# Mutations in a minibinder against a Xylariaceae HD domain-containing protein

The target was an HD domain-containing protein from Xylariaceae: MKFSSISSVLALAASVAAVPQKRCAGNSTVPYTVISGVKVIDTPLVRKARELMEANFEPFLIRHVYRTWLFGAAAINNNATLSAKIDVEAHAVACLLHDVGWDTRDNSPFVSNDKRFEVDAAIYTANFLRENGIKGEWSPHRIQNVWHGIALHGTSNIGLFSEEINVAFIVESINMDYPGPHPRFPVEDYDHIIADYSFDGLGEGTNRAFTHIAATKPAATYDTFLEPWGVAFVEGYNPVGHRLFDRGNPNVTSPPPTKRNVHGTY

The starting binder was: MFFFDLFELINIVNAILGDHPDGRDDIKELLKVVFEFLDNSDGGINSEEFFEKLEKRFLKIIRKYERRERERR

Structure prediction before any mutation:
């Protein structure tokens, strides 16, 4: 069986050239600006995400999502492999919008009554991309990378292991938001970012947001990392009977471990 | 990774102590340590130093419950 290999290659290459490409940092046509000394993508879509976030977030949360974006961007800029592979527009939108599910306002446009806050943000951001992205640039696969990066950001022991680097690196960038030097970029970048986007209020604000989620939709917090906030701060919150283990073991009591019972007792 | 390790430790404490009559207060104290570090971090405590302090606090909580179990006997 013989095919005209030149015609097949040219048709495939033309088909690829006609499909919108991912926006990667190593692509010289990517529009950028500089924030806190960090080169970042600057498209109308990213500006819309910034405007939406700034209009709806408390100041501590604005600083948090900017730090996740800028830490991730600094890492991308400091690594040729990341620069070549990361979809920087998807990454920016994901970082900027990943916490819309923290909204404590009554009648929030972002928050469901029944889903984890990460899932609320993933759903909202996927719709934001469909509604505001340039038609033809946002394939279902490209949108799903953003959805999964956001949905898994609180479950990093899954999200960091995605075979899709554009999922895993969104998760990694969000999980970089902590004080101290970071191995993926120079301390000078860290210092410039923190000078503009300090950690002030992060602990207090996060504590309020997680407590509010546990208080207003406790069923979305059992078996999640949010459970301790419900236990600690929400009157009447009790995870016993609501966890997967409890539903599979309806008569099991789970007392605190003792030295004699470090492996647990039934 | 750093944030995951932090929340994982808090969730381990919650799994052990969340049902205990006094466990609510110990969870609160652990969360205070964590979020005070985050709120005051521009002064230079690095993540490795913070995790050492957090581990010591966790072990102190565990030893408290071991001691109380011995005293109840």
């Amino acid at each position: 069986m013989k095919f005209s290999s030149i015609s097949s290659v040219l048709a495939l290459a033309a088909s690829v050239a006609a499909v919108p490409q991912k926006r990667c940092a190593g692509n010289s046509t990517v529009p950028y600006t500089v924030i806190s000394g960090v080169k970042v993508i600057d498209t109308p879509l990213v500006r819309k995400a910034r405007e939406l976030m700034e209009a709806n977030f408390e100041p501590f949360l604005i600083r948090h999502v900017y730090r996740t974006w800028l830490f991730g961007a600094a890492a991308i800029n400091n690594n040729a492999t990341l620069s070549a592979k990361i979809d920087v527009e998807a990454h920016a939108v994901a970082c900027l919008l990943h916490d819309v599910g923290w909204d404590t306002r009554d009648n929030s446009p972002f928050v469901s009554n029944d889903k984890r806050f990460e899932v609320d943000a993933a759903i909202y951001t996927a719709n934001f991309l469909r509604e505001n992205g340039i038609k033809g640039e946002w394939s279902p696969h490209r949108i799903q990378n953003v959805w999964h990066g956001i949905a898994l950001h609180g479950t990093s022991n899954i999200g960091l292991f995605s075979e899709e680097i554009n999922v895993a690196f969104i998760v990694e960038s969000i999980n970089m938001d902590y004080p101290g030097p970071h191995p993926r970029f120079p301390v000078e970048d860290y210092d410039h970012i923190i000078a503009d986007y300090s950690f002030d209020g992060l602990g207090e604000g996060t504590n309020r947001a997680f407590t509010h989620i546990a208080a207003t939709k406790p069923a979305a917090t059992y078996d999640t990392f949010l459970e301790p906030w419900g236990v600690a701060f929400v009157e009447g919150y009790n995870p016993v009977g609501h966890r997967l283990f409890d539903r599979g073991n309806p008569n099991v009591t789970s007392p605190p471990p003792t030295k004699r019972n470090v492996h647990g007792t039934y | 990774m750093f944030f995951f390790d932090l929340f994982e430790l808090i969730n381990i404490v919650n799994a052990i102590l969340g049902d205990h009559p006094d466990g609510r207060d110990d969870i609160k104290e652990l969360l205070k340590v964590v979020f005070e570090f985050l709120d005051n971090s521009d002064g230079g405590i690095n993540s490795e130093e913070f995790f050492e302090k957090l581990e010591k606090r966790f072990l102190k909580i565990i030893r408290k419950y071991e001691r109380r179990e011995r005293e109840r006997r």

All structures and outcomes described here came from computational predictions of the interface, not from measurements.

1. The binder with L31→D was predicted to be a weaker hit than the starting design, which served as the reference. In helix 2, L31 had rested against the target's W229 and F233, whereas the aspartate variant could not be placed reliably. A charge was probably costly to bury against those aromatic rings.

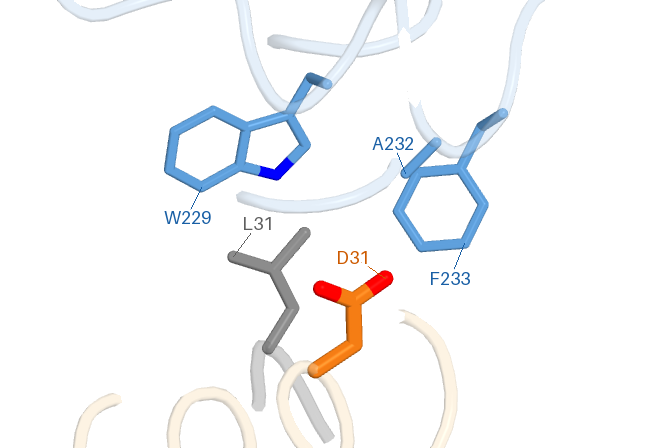
L31→D overlaid on the earlier pose, with the old side chain gray, the new one orange and target residues W229, A232 and F233 blue. Each close-up shows one of several predicted models, with close polar atoms joined by dashes; the text counts only contacts that most of the models share.

2. With N11→Q introduced, predicted binding weakened. N11, in helix 1, had hydrogen-bonded to the backbone of target F225 and lain against both F225 and P228. Glutamine kept the amide but left the pose uncertain, suggesting that one extra methylene was enough to spoil the geometry.

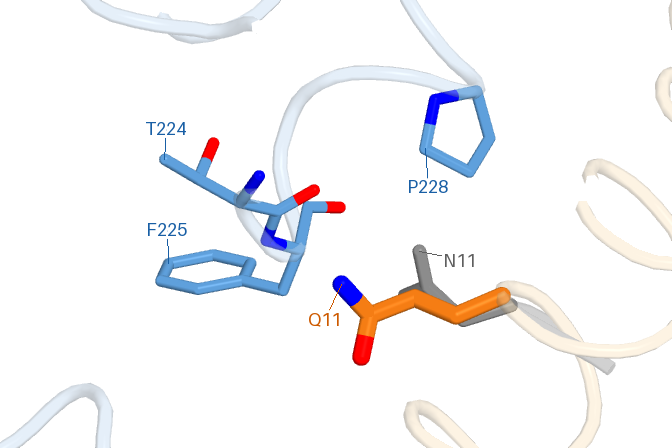
N11→Q beside target T224, F225 and P228.

3. When F3→D was applied, the modelled association weakened. F3, near the start of helix 1, had only grazed target N175, D177 and Y178, yet the variant had no dependable pose. Repulsion between the new carboxylate and target D177 may have contributed.

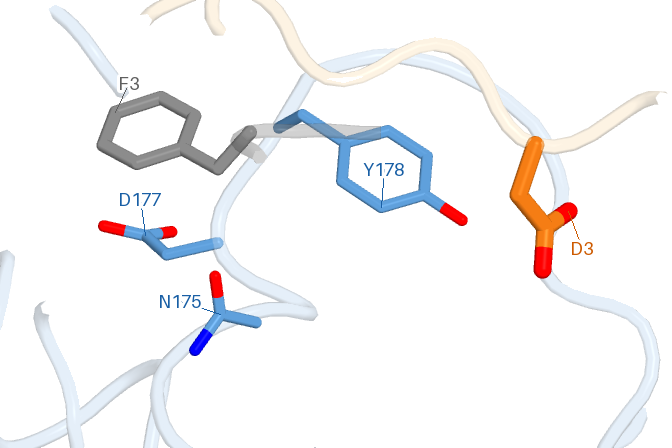
F3→D overlaid on the earlier pose, with target N175, D177 and Y178.

4. Engineering in L38→R made the binder a looser predicted partner. L38, in helix 2, had leaned on target P179, and no convincing placement emerged with arginine. A long, charged side chain probably suited this nonpolar contact poorly, and the starting design remained the reference.

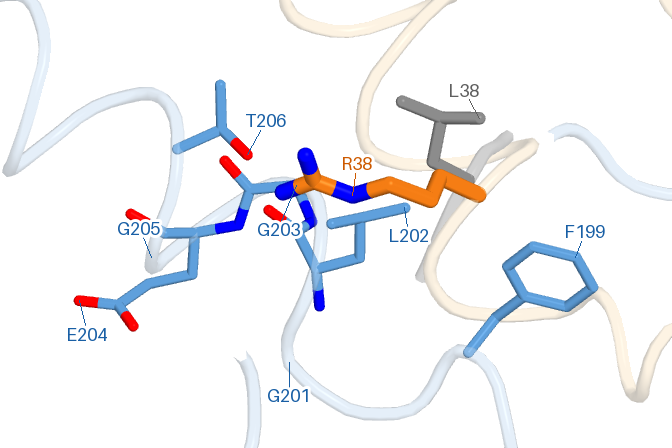
L38→R overlaid on the earlier pose, with target F199 and G201 through T206.

5. The binder with N40→G was a stronger predicted hit and became the reference. Neither residue at this loop position touched the target consistently, but the pose shifted. Binder M1 gained packing and a backbone hydrogen bond with target Y178, while binder F2 moved from Y178 to target L160. Binder F4 and N11 lost their packing against target N157 and P228, respectively. Glycine's backbone freedom may have let the helices settle differently, an indirect effect.

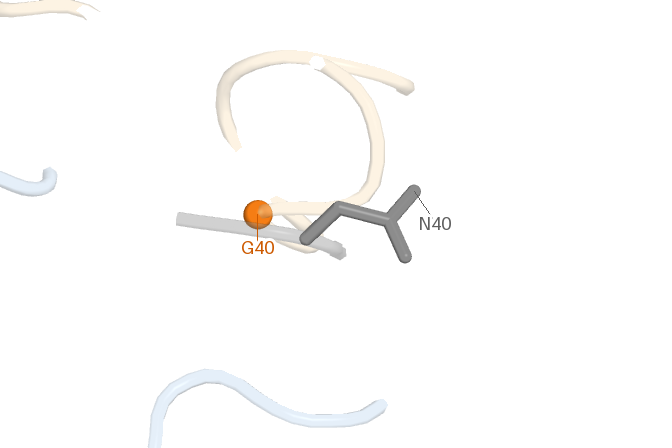
N40→G, with no target residue near enough to be drawn.

6. Once L38→T was introduced, predicted binding fell far below that of the new reference. There, L38 had sat against target L202 and G203, but the threonine variant could not be positioned with confidence. Being shorter, polar and branched close to the backbone, threonine may have both underfilled the site and destabilized the helix.

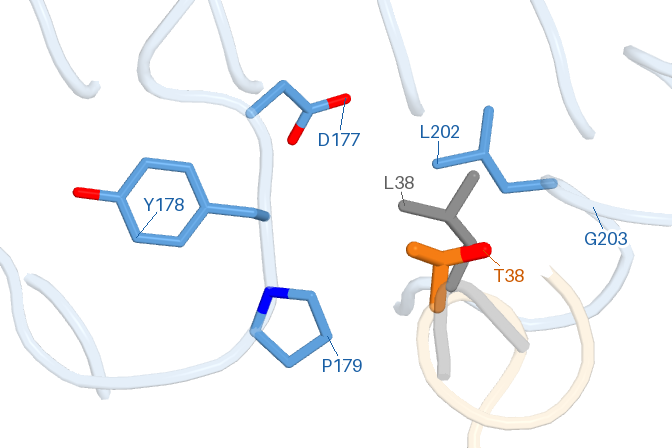
L38→T among target Y178, P179, L202 and G203.

7. Applying I27→T weakened the computed interaction. I27, in helix 2, had covered target P228, V231 and A232, and threonine no longer reached V231. Elsewhere, binder D5 gained a hydrogen bond to target S156, and binder N11 and N14 met target P228 and V231, respectively. These gains apparently did not repay the loss of hydrophobic surface.

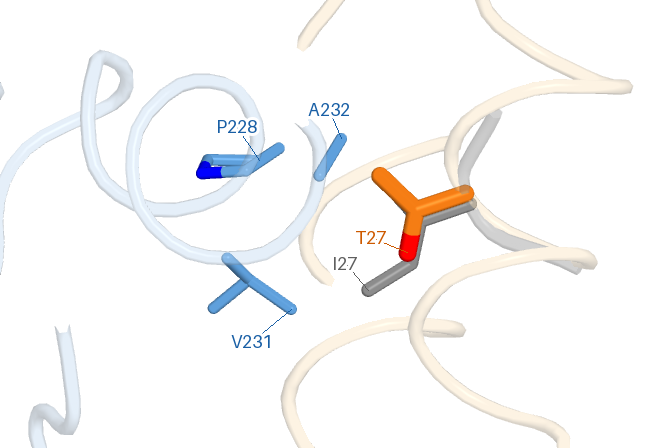
I27→T facing target P228, V231 and A232.

8. With L17→Q built in, the binder was expected to be a looser partner. L17, in helix 1, had made no lasting target contact. Glutamine just brushed target V231, while binder N14 lost its packing against target P228. Such small changes explained little, though leucine may have supported the binder's own fold.

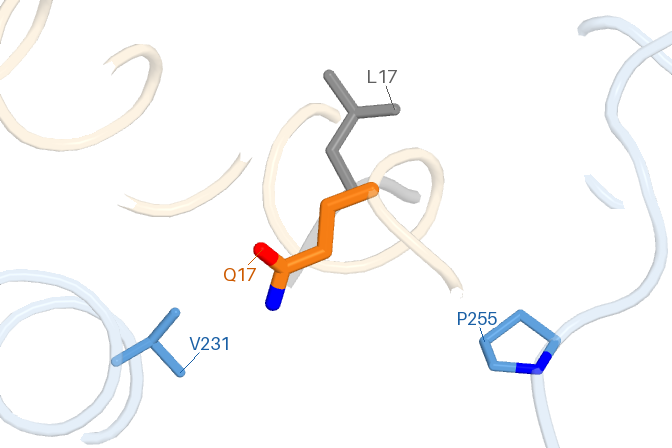
L17→Q near target V231 and P255.

9. The binder carrying F4→V was predicted to be a stronger hit, and the mutation joined N40→G in the reference. F4, in helix 1, had contacted target H153, G154, N175 and F225, with a backbone hydrogen bond to N175. Valine lay against target S156 and N157 instead. Binder M1 and F2 traded places, M1 giving up target Y178 for L160 and F2 doing the reverse, while binder F3 gained target D177. The smaller side chain probably let the whole N-terminus seat better.

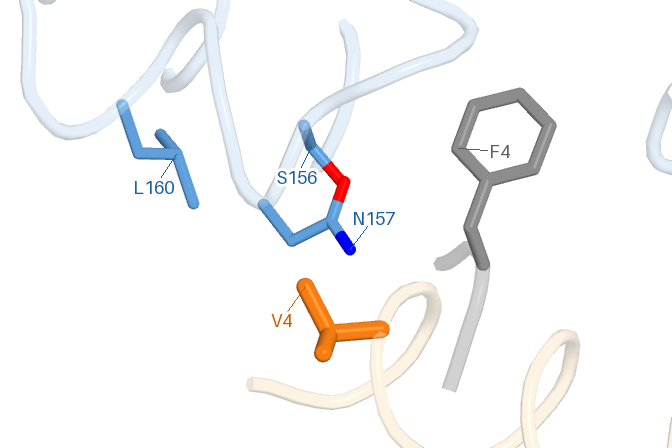
F4→V with the old binder overlaid on the new pose, beside target S156, N157 and L160.

10. Introducing A15→Q weakened predicted binding sharply. A15, in helix 1, had no persistent contact with the target, and glutamine only skimmed target E227 and R243. Binder F3 also lost its contact with target D177, which hinted at a disturbance along the helix but hardly accounted for so large a drop.

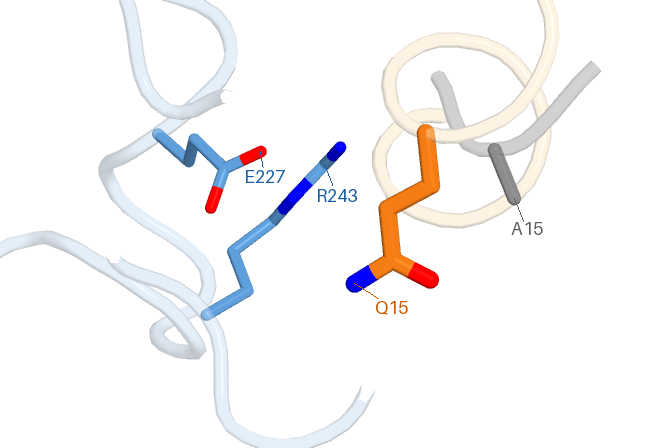
A15→Q near target E227 and R243.

11. When F35→Q was applied, the modelled interaction strengthened, and this mutation was also carried forward. F35, in helix 2, had lain against target G203, N207, W229 and F233. Glutamine gave up both aromatic neighbours, kept G203, added E204 and hydrogen-bonded to N207. At this edge of the aromatic patch, a well-placed amide seemed to be worth more than another ring.

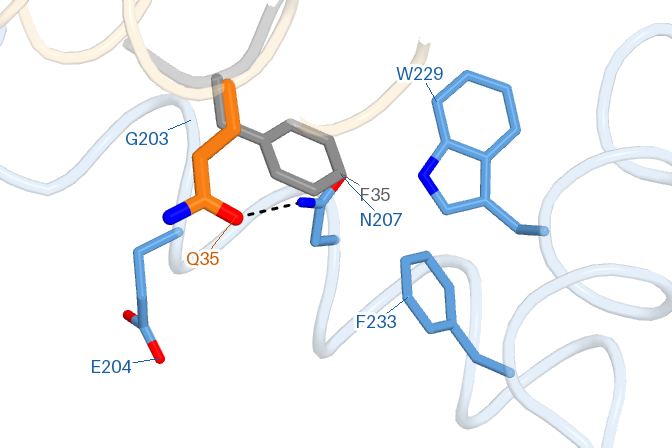
F35→Q with target G203, E204, N207, W229 and F233.

12. Engineering in L38→M gave a looser predicted partner than the updated reference. Leucine had touched target Y178, L202 and G203; methionine kept the first two and exchanged G203 for P179. Hydrophobicity alone thus seemed insufficient, and together with the arginine and threonine steps this pointed to a preference for leucine's shape.

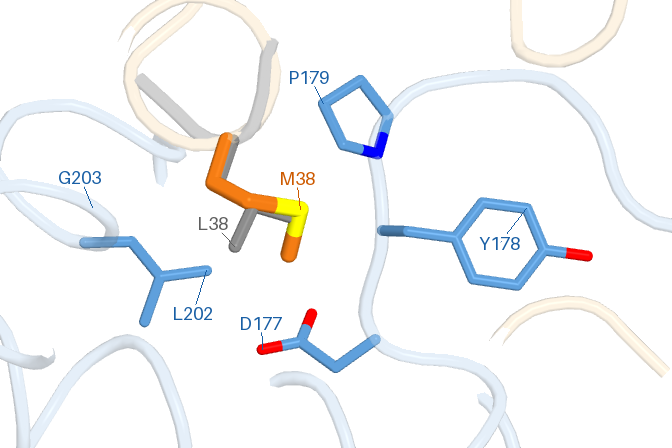
L38→M among target Y178, P179, L202 and G203.

13. The binder with S47→M came out as a weaker predicted hit. Both side chains reached target Y178 from helix 3. With methionine, binder L31 gained target P228, but binder L38 lost Y178 and binder N14 lost its hydrogen bond to target E227. The added bulk may have displaced useful contacts without finding a new partner of its own.

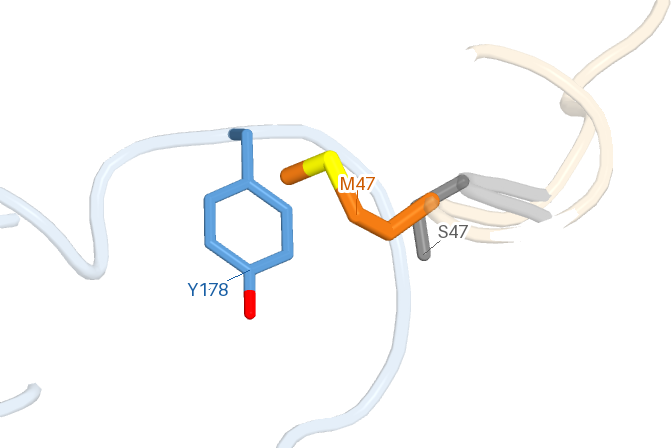
S47→M beside target Y178.

14. With F37→W introduced, computed binding became much weaker. Tryptophan, in helix 2, met target Y178 and P179 as phenylalanine had, but the pose shifted. Binder F3 came away from target Y178, and binder V4 from target N157. The larger ring plausibly levered the N-terminus out of position.

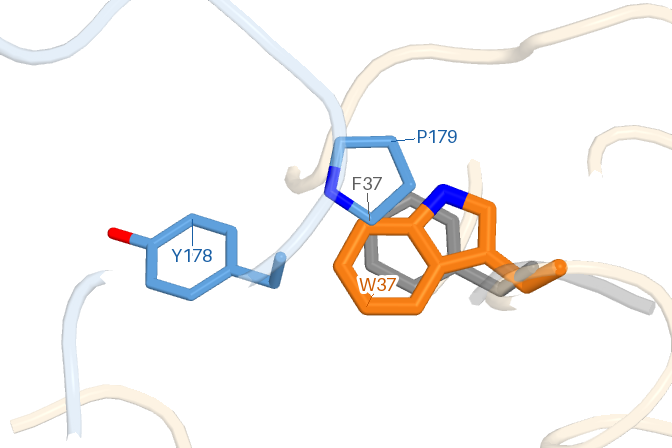
F37→W against target Y178 and P179.

15. When A15→Q was applied again, now with Q35 in the reference, the predicted association weakened, though less severely than in step 10. Where alanine had held no regular contact, glutamine lightly touched target R243, and binder L31 gained target P228. The contacts did not explain the loss, but alanine was favored in both backgrounds.

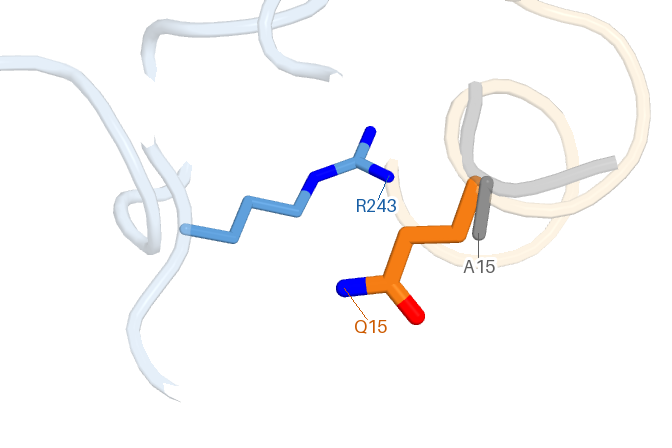
A15→Q near target R243.

16. Building in Q35→Y made the binder a looser partner in the prediction. Tyrosine lay against target G203 and N207 but lacked glutamine's hydrogen bond to N207 and its contact with E204. A hydroxyl at the end of a rigid ring apparently could not stand in for the amide.

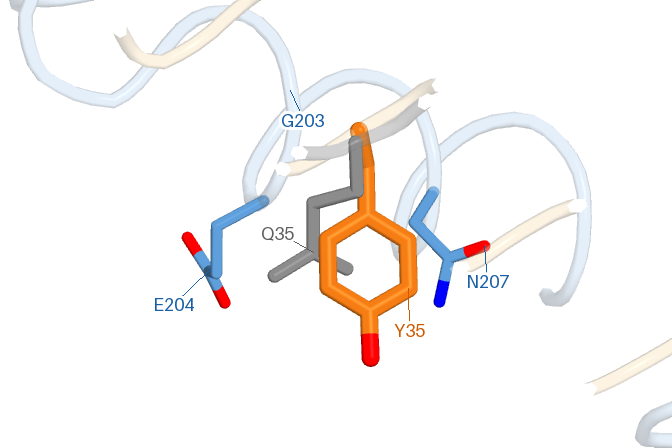
Q35→Y with target G203, E204 and N207.

17. The binder with Q35→K was predicted to be a far weaker hit. Lysine stayed against target G203 and E204, but the hydrogen bond to N207 disappeared and the pose moved. Binder F7 and L31 gained target W229 and P228, respectively, while binder V4, L38 and D39 lost target N157, Y178 and G201. Any attraction to E204 seemed too little to compensate.

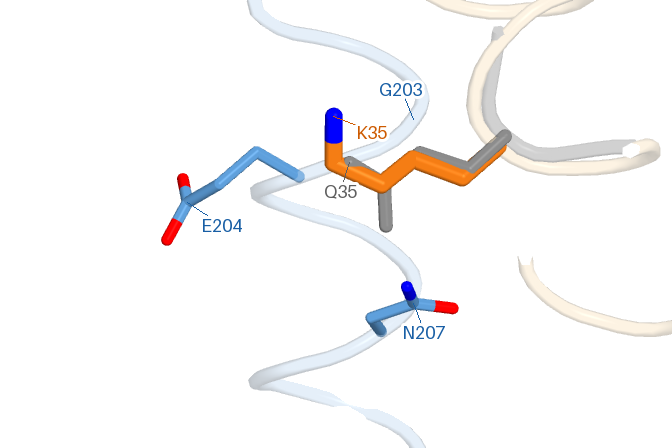
Q35→K with target G203, E204 and N207.

The best design overall came from step 11 and carried F4→V/F35→Q/N40→G. Its interface was modelled with confidence, and it was predicted to bind far better than the start.

Its sequence was: MFFVDLFELINIVNAILGDHPDGRDDIKELLKVVQEFLDGSDGGINSEEFFEKLEKRFLKIIRKYERRERERR

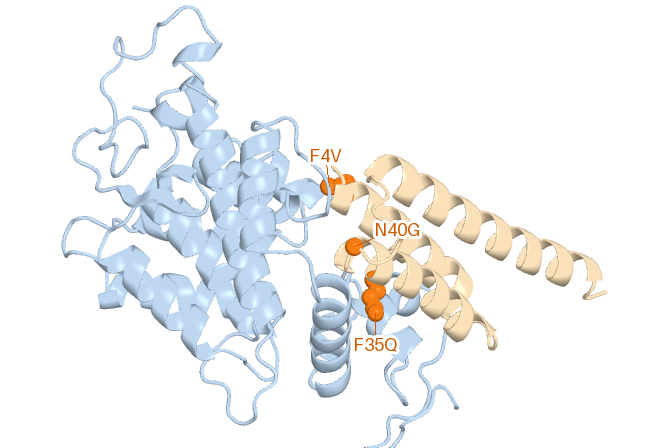
The final complex, with the target pale blue, the binder pale orange and the side chains of F4→V/F35→Q/N40→G as orange spheres.

Taken together, the predictions favored a binder that covered the target's F225, P228, W229 and V231 to F233 with hydrophobic side chains, here F7, I10, I27 and L31. A second patch, around target Y178 and P179, was held by binder F2, F3, F37, L38 and S47. Leucine beat every alternative tried at position 38, phenylalanine beat tryptophan at 37, and serine beat methionine at 47. A compact valine was preferred at position 4, and glycine in the loop at 40.

Among polar contacts, the predictions favored glutamine at binder position 35, hydrogen-bonded to target N207, and asparagine over glutamine at 11. Binder N14 also bonded to target E227, binder R24 to the backbone of target A232 and V234, and binder D39 to the backbone of target L202 through E204, although none of these three was mutated. The predictions argued against acidic residues at binder positions 3 and 31, threonine at 27, glutamine at 15 or 17, a ring or lysine at 35, and extra bulk beside target Y178.